# A nanobody against fish cathepsin K, substitution by substitution

The surface covered by the nanobody was a largely hydrophobic stretch of β-strands, bordered by loops and a helix, on cathepsin K, a cysteine protease, here from a percomorph fish.

Target sequence: MPKQKQHCSYNAAAKTAECKGFEEIPEGNELALAAALSEVGPLSVAINAKGLQFQFYGQGIYYNPECNEDKLNHAMLLVGYGETPEGKKYWIVKNSHGVLWGQQGYIWIARDRENHCGIASDASYPLM

Starting nanobody: EVQLVESGGGLVQAGGSLRLSCVASGIILENSVNAWYRQPPGNERDWVATILIEGAFYADSVKGRFTVSRDNAKNTLYLQMNSLEPEDTATYYCWDFDSGIWGQGTLVTVSS

Computed backbone of the complex, before any changes:
């Protein structure tokens, strides 16, 4: 995917930068992912969405020991991050599957857990 | 016919306030992700704020001064801008993730 020097514009079917002068997010670097999100807003990400745990995700922080950083097969929109009062960190990600899946279409994916499911492996700007 | 239409821009003195509106037709904002971006004259488009079903996120430059909100009954996204500074001068655009659509923009000019 070519780098984009400005915040990107795109179509709804696919979807586009590095903006404000940052390069591609270093593969797997969750600190860099959080910094990019805070600087340029929502990012397109891909994960390894393997197993029944993803299909039937309902609430809470998603952690699936069977997923990995390989075979990223599901694209979603990274929109934020958070931490529970107990200190558990998560990414806030929007799935395109409507409000009946997950937390009204959102999933909280474990953050700073060794690039869980490849969340920081292939981030890009949404096409704008 | 699907569109987002921004309004509420104008000329305001530094320290003042404005409220921008973005009315959606042909799509439903309620369960999508919506955002405001702005394009200062002669510059690239910058992210301003994002609203989720629950919660919102802001660029550092506007945090504490701007508030994004959504009225689902009116299918309208809002941006309340307080303590405006000349650096906030820009054309402001709303965006909807599910449809991928941008509004046409509304110009905000902040004079000193």
């Amino acid at each position: 995917m070519p780098k984009q020097k400005q915040h990107c514009s795109y179509n709804a079917a696919a979807k586009t930068a590095e903006c404000k002068g940052f390069e591609e997010i270093p593969e797997g670097n969750e600190l860099a992912l959080a910094a990019a999100l805070s600087e340029v807003g929502p990012l397109s990400v891909a994960i390894n969405a393997k197993g029944l745990q993803f299909q039937f995700y309902g609430q809470g922080i998603y952690y699936n020991p069977e997923c990995n950083e390989d075979k990223l097969n599901h694209a979603m929109l990274l929109v934020g991050y958070g931490e529970t009062p107990e200190g558990k960190k998560y990414w806030i990600v929007k799935n395109s599957h409507g409000v009946l899946w997950g937390q009204q279409g959102y999933i909280w994916i474990a953050r700073d857990r060794e690039n869980h499911c490849g969340i920081a492996s292939d981030a890009s700007y949404p096409l704008m | 016919e699907v569109q987002l239409v921004e309004s509420g821009g104008g000329l305001v003195q530094a320290g003042g306030s404005l409220r921008l509106s973005c009315v959606a037709s042909g799509i439903i904002l309620e369960n999508s992700v919506n955002a405001w971006y702005r394009q200062p004259p002669g510059n690239e488009r910058d992210w301003v704020a994002t609203i989720l079903i629950e919660g919102a996120f802001y660029a550092d430059s506007v945090k504490g001064r701007f508030t994004v909100s959504r009225d689902n009954a009116k299918n309208t996204l809002y941006l309340q801008m307080n303590s405006l500074e000349p650096e906030d001068t820009a054309t402001y655009y709303c965006w909807d993730f599910d449809s991928g659509i941008w509004g046409q923009g509304t110009l905000v000019t902040v004079s000193s």

Residues are numbered sequentially along each chain, without an antibody numbering scheme. All structures and changes in binding are computed predictions, not measurements.

At the start, the binder's CDR1 and CDR3 lay over target L77 and K94, while CDR2 covered V79, I92 and Y106. Binder framework residues Y37 and W102 met target M128, and W47 rested on S38, V40, G41 and P42. Each mutant was made from, and compared with, the best design so far, called the incumbent.

## I53→L and G55→L

Predicted affinity rose with this pair of CDR2 substitutions. Binder L53 packed against target Q104 and Y106 as isoleucine had, though without its backbone hydrogen bond to Y106. G55 had made no steady contact, whereas L55 reached target I92. The pose shifted, bringing binder F57 onto target V79 and binder W102 onto target L127. Covering more hydrophobic surface may have helped, but neither substitution was tested alone. This mutant became the incumbent.

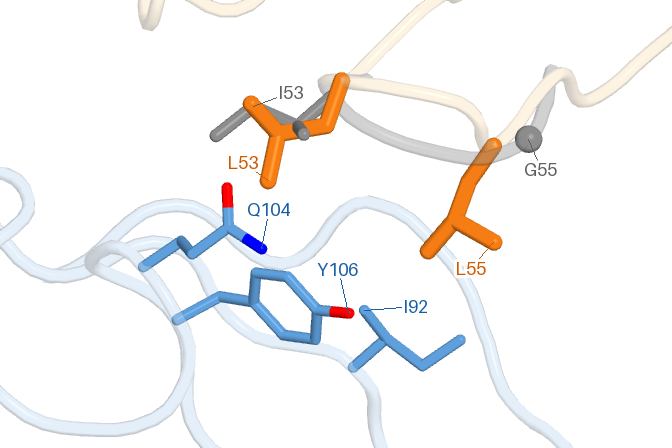
I53→L and G55→L beside target I92, Q104 and Y106, with old side chains in gray, new ones in orange and target residues in blue. Dashes in these pictures mark polar contacts in a single prediction; the text goes by what most predictions agree on, which may be fewer bonds.

## L52→I, L53→G and L55→A

Predicted affinity fell sharply. In the incumbent, these CDR2 leucines had touched target K94, Y106, Q104 and I92. The mutant could not be placed reliably, so its contacts were unknown. Glycine and alanine removed much of the loop's hydrophobic bulk, a plausible cause.

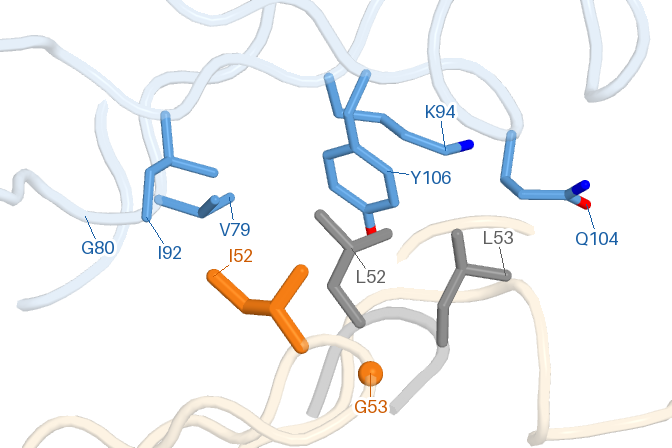
L52→I and L53→G with target V79, G80, I92, K94, Q104 and Y106.

## L53→P and L55→A

This mutant was far less likely to bind, by the model, and had no dependable pose. Binder L53 had rested on target Q104 and Y106, and L55 on I92. Both replacements had less reach, and proline also restricts the backbone, so packing or loop shape could have suffered.

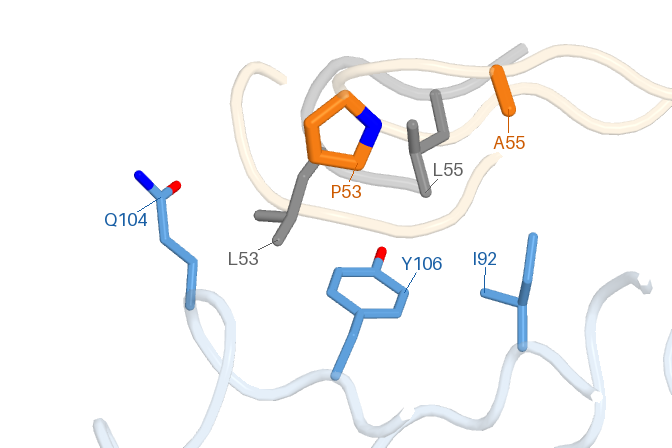
L53→P and L55→A near target I92, Q104 and Y106.

## L53→P

With proline alone, predicted affinity fell. Binder P53 kept target Y106 but lost Q104. Elsewhere, binder F57 left target V79 and I92, and binder N31 lost a backbone hydrogen bond to target K94. New contacts, binder V33 on target Y106 and a salt bridge from binder D98 to target K94, did not compensate. The drop was smaller than with L55→A included, suggesting that L55 was useful.

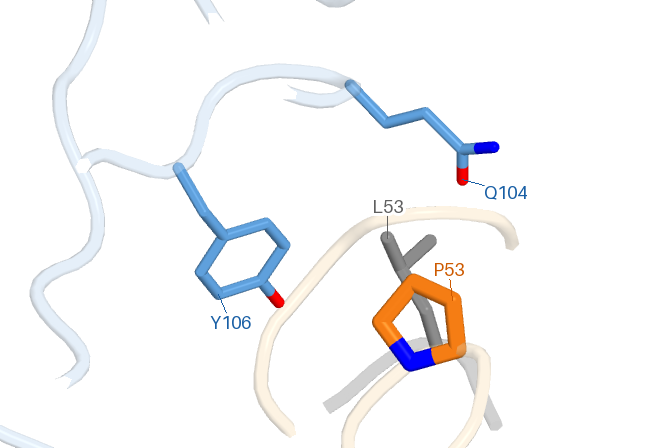
L53→P next to target Q104 and Y106.

## L53→V

Valine lowered predicted affinity, and the model found no convincing pose. It is hydrophobic like leucine but shorter and branched closer to the backbone, so it may have been unable to span target Q104 and Y106 as binder L53 had.

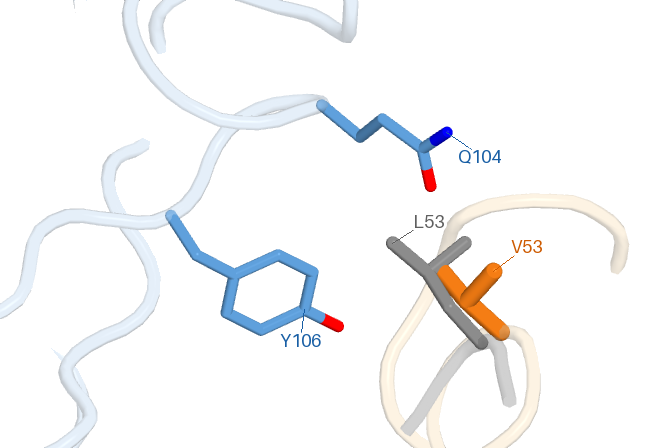
L53→V next to target Q104 and Y106.

## L53→Y, F57→E and F97→L

A steep fall in predicted affinity followed, with no trustworthy placement. Binder L53 had covered target Q104 and Y106, F57 had covered V79, G80 and I92, and F97 in CDR3 had lain against L77 and K94. Burying glutamate on a nonpolar patch would be costly, though the other substitutions could also have contributed.

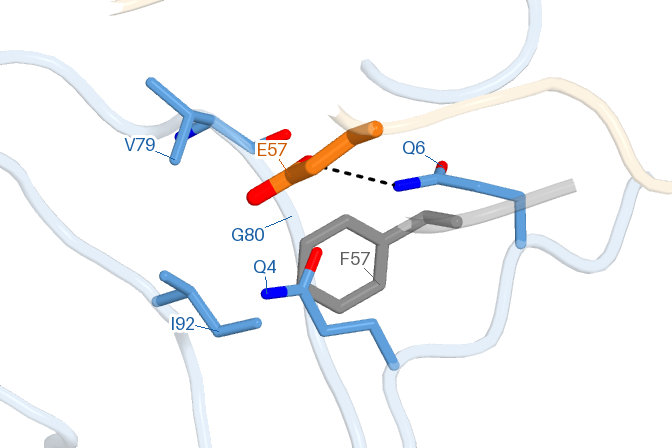
F57→E with target Q4, Q6, V79, G80 and I92.

## L52→V

The mutant was less likely to bind, by the model. Binder L52 had packed on target K94 and Y106; valine kept Y106 and traded K94 for V79. Meanwhile, binder F57 lost V79 and binder W95 lost target P126. The new contact thus seemed to come at the expense of existing ones.

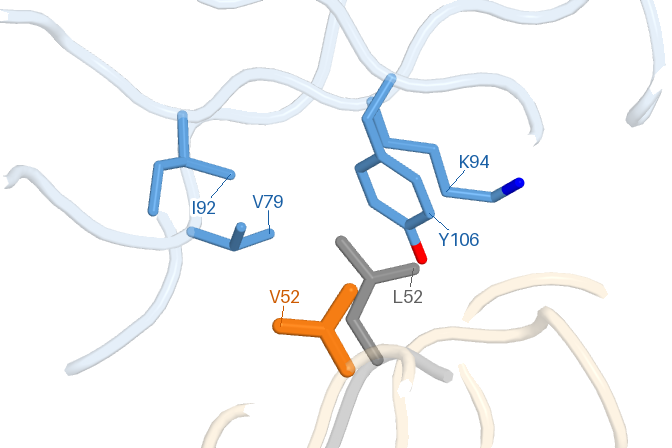
L52→V among target V79, I92, K94 and Y106.

## G100→E

Predicted affinity dropped, although neither glycine nor glutamate at this CDR3 position touched the target steadily. Binder D98 gained a salt bridge to target K94, and binder W102 lost target L127. The effect was presumably indirect, and the contacts did not settle its cause.

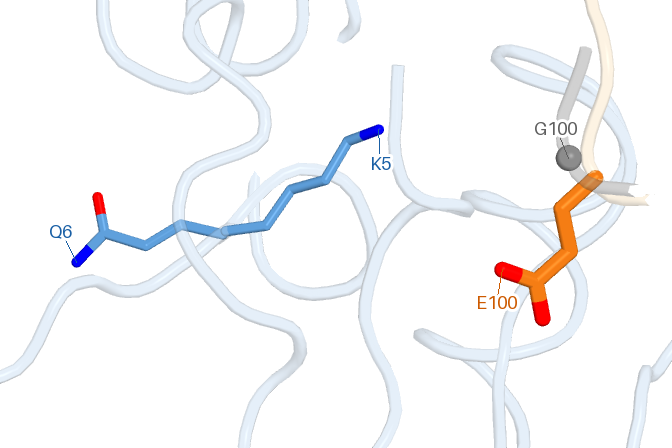
G100→E with target K5 and Q6.

## L52→I

Isoleucine left predicted affinity essentially unchanged, and the incumbent stayed. Like valine, it kept target Y106 and exchanged K94 for V79. The pose shifted: binder V33 gained target Y106, while binder F57, W95 and W102 lost target V79, P126 and L127, respectively. These changes did not explain why isoleucine fared better than valine.

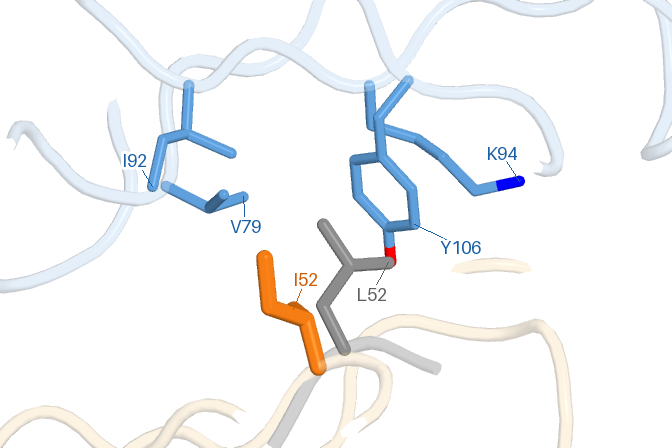
L52→I among target V79, I92, K94 and Y106.

## F57→M

Methionine made the binder less likely to bind, by the model. F57 had packed across target V79, G80 and I92, but M57 only grazed V79. Binder W95 and W102 also lost target P126 and L127, although binder V33 and E44 gained target Y106 and K20. A flat ring can lie close over a glycine, which has no side chain, and a flexible methionine probably covered that surface less well.

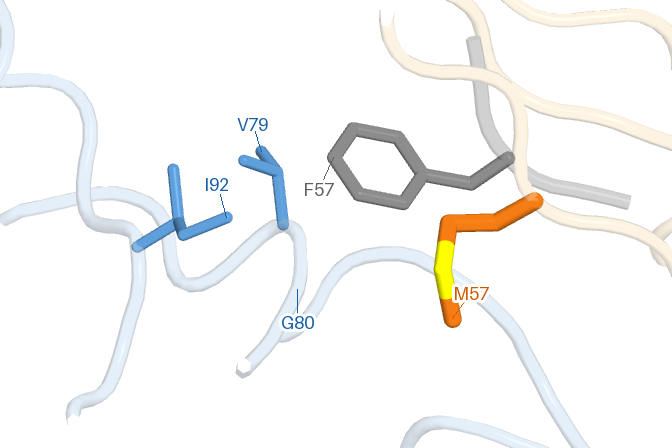
F57→M beside target V79, G80 and I92.

## L52→A

Predicted affinity rose with alanine. Binder A52 kept target Y106 and gave up K94. As the pose shifted, binder N31 lost its hydrogen bond to K94, and binder F57 and W102 lost target I92 and L127. Lost contacts could not account for a gain. Perhaps a methyl group let CDR2 settle more comfortably, but size alone was no explanation, since valine had done worse than leucine. This mutant became the incumbent.

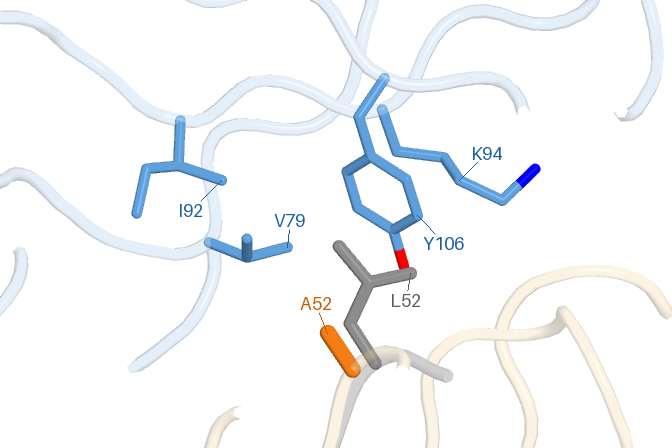
L52→A among target V79, I92, K94 and Y106.

## V33→L, L55→V and F57→N

By the model, this mutant was much less likely to bind, and its pose was uncertain. Binder V33 in CDR1 had nestled against target L77, V79 and K94, L55 had brushed I92, and F57 had covered V79 and G80. Leucine might have crowded the first site, and polar asparagine was a poor chemical match for the last, but the effects could not be separated.

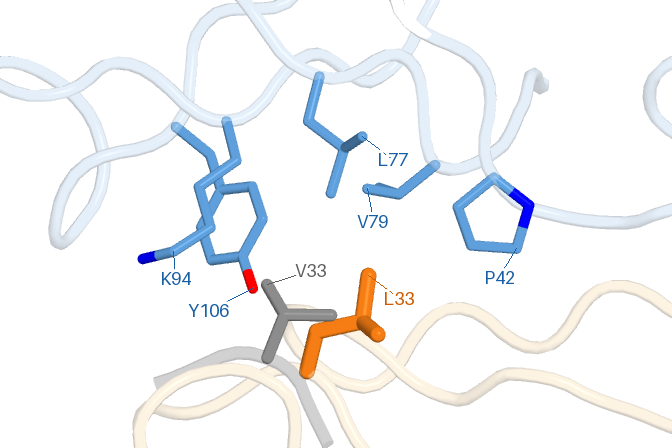
V33→L with target P42, L77, V79, K94 and Y106.

## N34→T

This CDR1 substitution raised predicted affinity. Neither asparagine nor threonine made steady contact with the target. However, binder Y37 and W95 gained target M128, with W95 leaving P126, and binder F97 gained target P42. Threonine favors β-strand conformations and may have helped position the residues that did make contact. It was carried forward in the new incumbent.

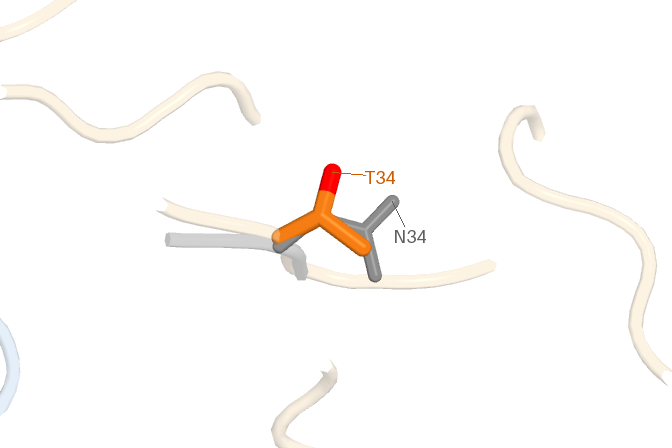
N34→T, with no target residue close enough to be drawn.

## F57→V and F97→Y

Predicted affinity fell a long way. Binder F57 had covered target V79 and G80, whereas valine scarcely reached V79. Binder F97 had packed on target P42, L77 and P126, and tyrosine kept only L77. Binder L55 picked up V79, but binder W95 lost target M128. Both sites lost packing, plausibly through lost bulk at 57 and an added hydroxyl in nonpolar surroundings at 97; their shares were unknown.

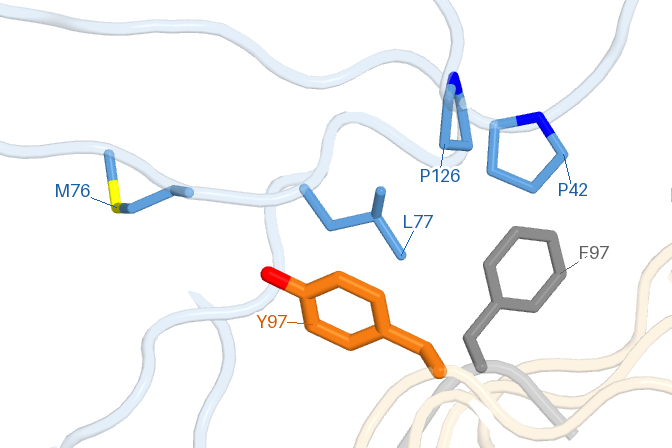
F97→Y near target P42, M76, L77 and P126.

## S32→R, L53→F and F57→A

The result was a large fall in predicted affinity, with no reliable pose. Binder S32 in CDR1 had lightly touched target K94 and Y106, L53 had packed on Q104 and Y106, and F57 on V79 and G80. Arginine brought positive charge near a lysine, phenylalanine added bulk, and alanine removed a ring. Any of these could have hurt.

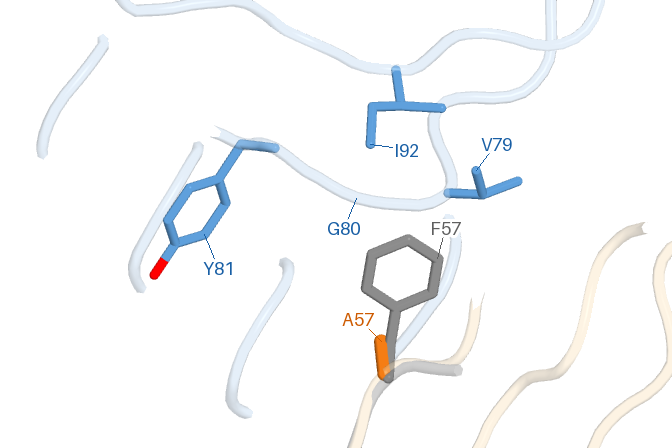
F57→A with target V79, G80, Y81 and I92, the mutant laid onto the earlier design's pose.

## S32→D

Aspartate lowered predicted affinity. Binder S32 had skimmed target K94 and Y106, while D32 only skimmed K94, forming no salt bridge despite the opposite charges. Binder Y37 also lost target M128. The carboxylate may have given up some hydration without gaining a well-placed partner.

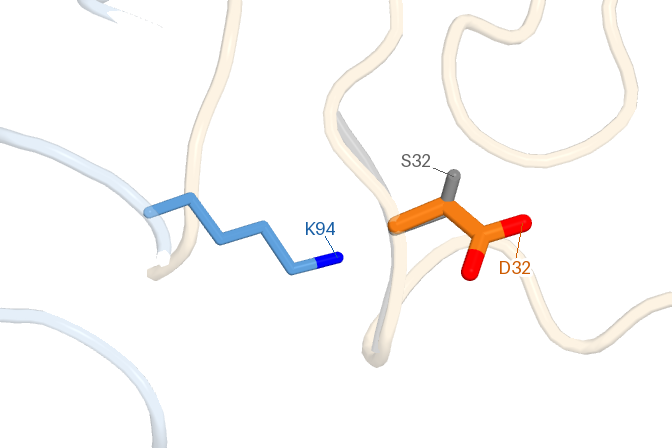
S32→D near target K94, the old binder laid onto the new pose.

## I28→T, L55→W and G100→A

Together these made the nanobody more likely to bind, by the model. Binder positions 28 in CDR1 and 100 in CDR3 made no steady contact before or after. L55 had packed only on target I92, whereas W55 spread over I92, Y106 and W108, and binder A52 gained target V79. A broad indole suits such an aliphatic and aromatic patch, making it the likeliest contributor, though it was not tested alone. All three substitutions entered the incumbent.

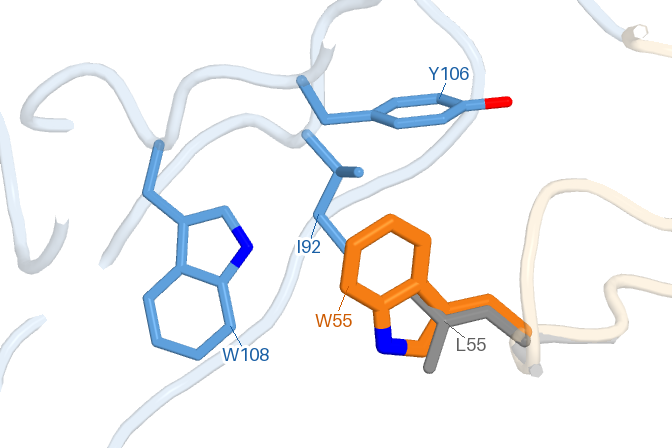
L55→W beside target I92, Y106 and W108.

## T28→I, L53→P and W55→G

Predicted affinity dropped steeply, and no credible pose emerged. Binder T28 had made no steady contact, but L53 had covered target Q104 and Y106, and W55 had covered I92, Y106 and W108. Proline had already proved costly alone, and glycine removed the whole indole, so the CDR2 substitutions were the probable causes.

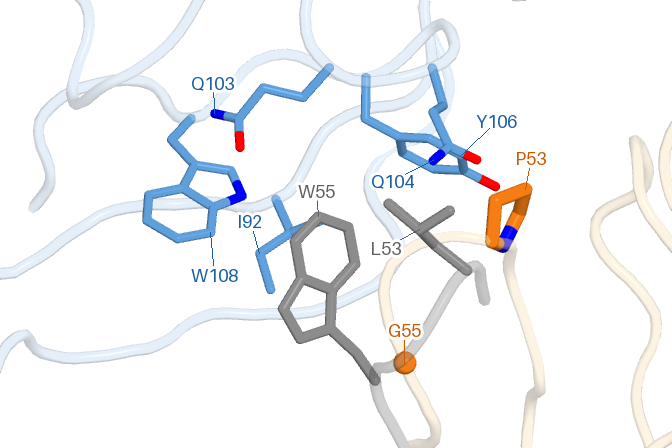
L53→P and W55→G with target I92, Q103, Q104, Y106 and W108.

## The best design and what the target favored

The best design carried I28→T, N34→T, L52→A, I53→L, G55→W and G100→A. Its predicted affinity was far above that of the starting nanobody, and its interface was modelled with confidence.

Final sequence: EVQLVESGGGLVQAGGSLRLSCVASGITLENSVTAWYRQPPGNERDWVATIALEWAFYADSVKGRFTVSRDNAKNTLYLQMNSLEPEDTATYYCWDFDSAIWGQGTLVTVSS

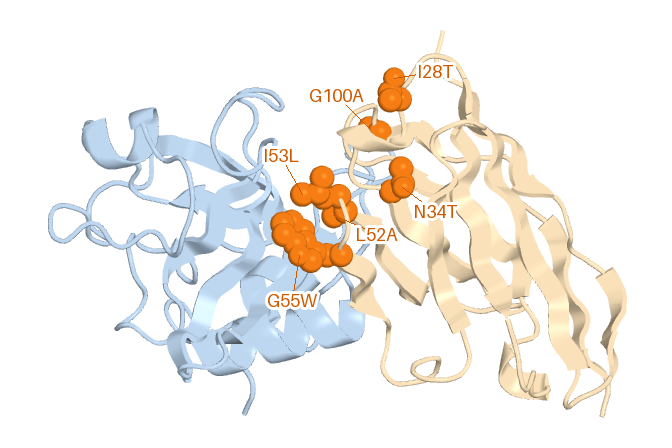
The whole final complex, with the target in pale blue, the binder in pale orange and side chains that differ from the start as orange spheres.

The predictions favored a hydrophobic CDR2 with well-matched shapes: alanine at 52 against target V79 and Y106, leucine at 53 against Q104 and Y106, tryptophan at 55 across I92, Y106 and W108, and phenylalanine at 57 over V79, G80 and I92. Behind the contacts, they favored threonine at binder position 34.

Binder V33 and F97 supplied nonpolar packing around target L77, but were changed only in combinations. Binder W47 and T50 on target P42, and Y37, W95 and W102 on target M128, were never varied. Neither were the final polar anchors: binder N31 and D98 on target K94, and binder E44 on target K20.

The predictions argued against proline or valine at 53, valine at 52, and acidic residues at 32 or 100. Every mutant that replaced F57 also fared worse. Added charge did not pay, even when a salt bridge appeared; the model favored broad, closely fitted nonpolar cover of the target's strands.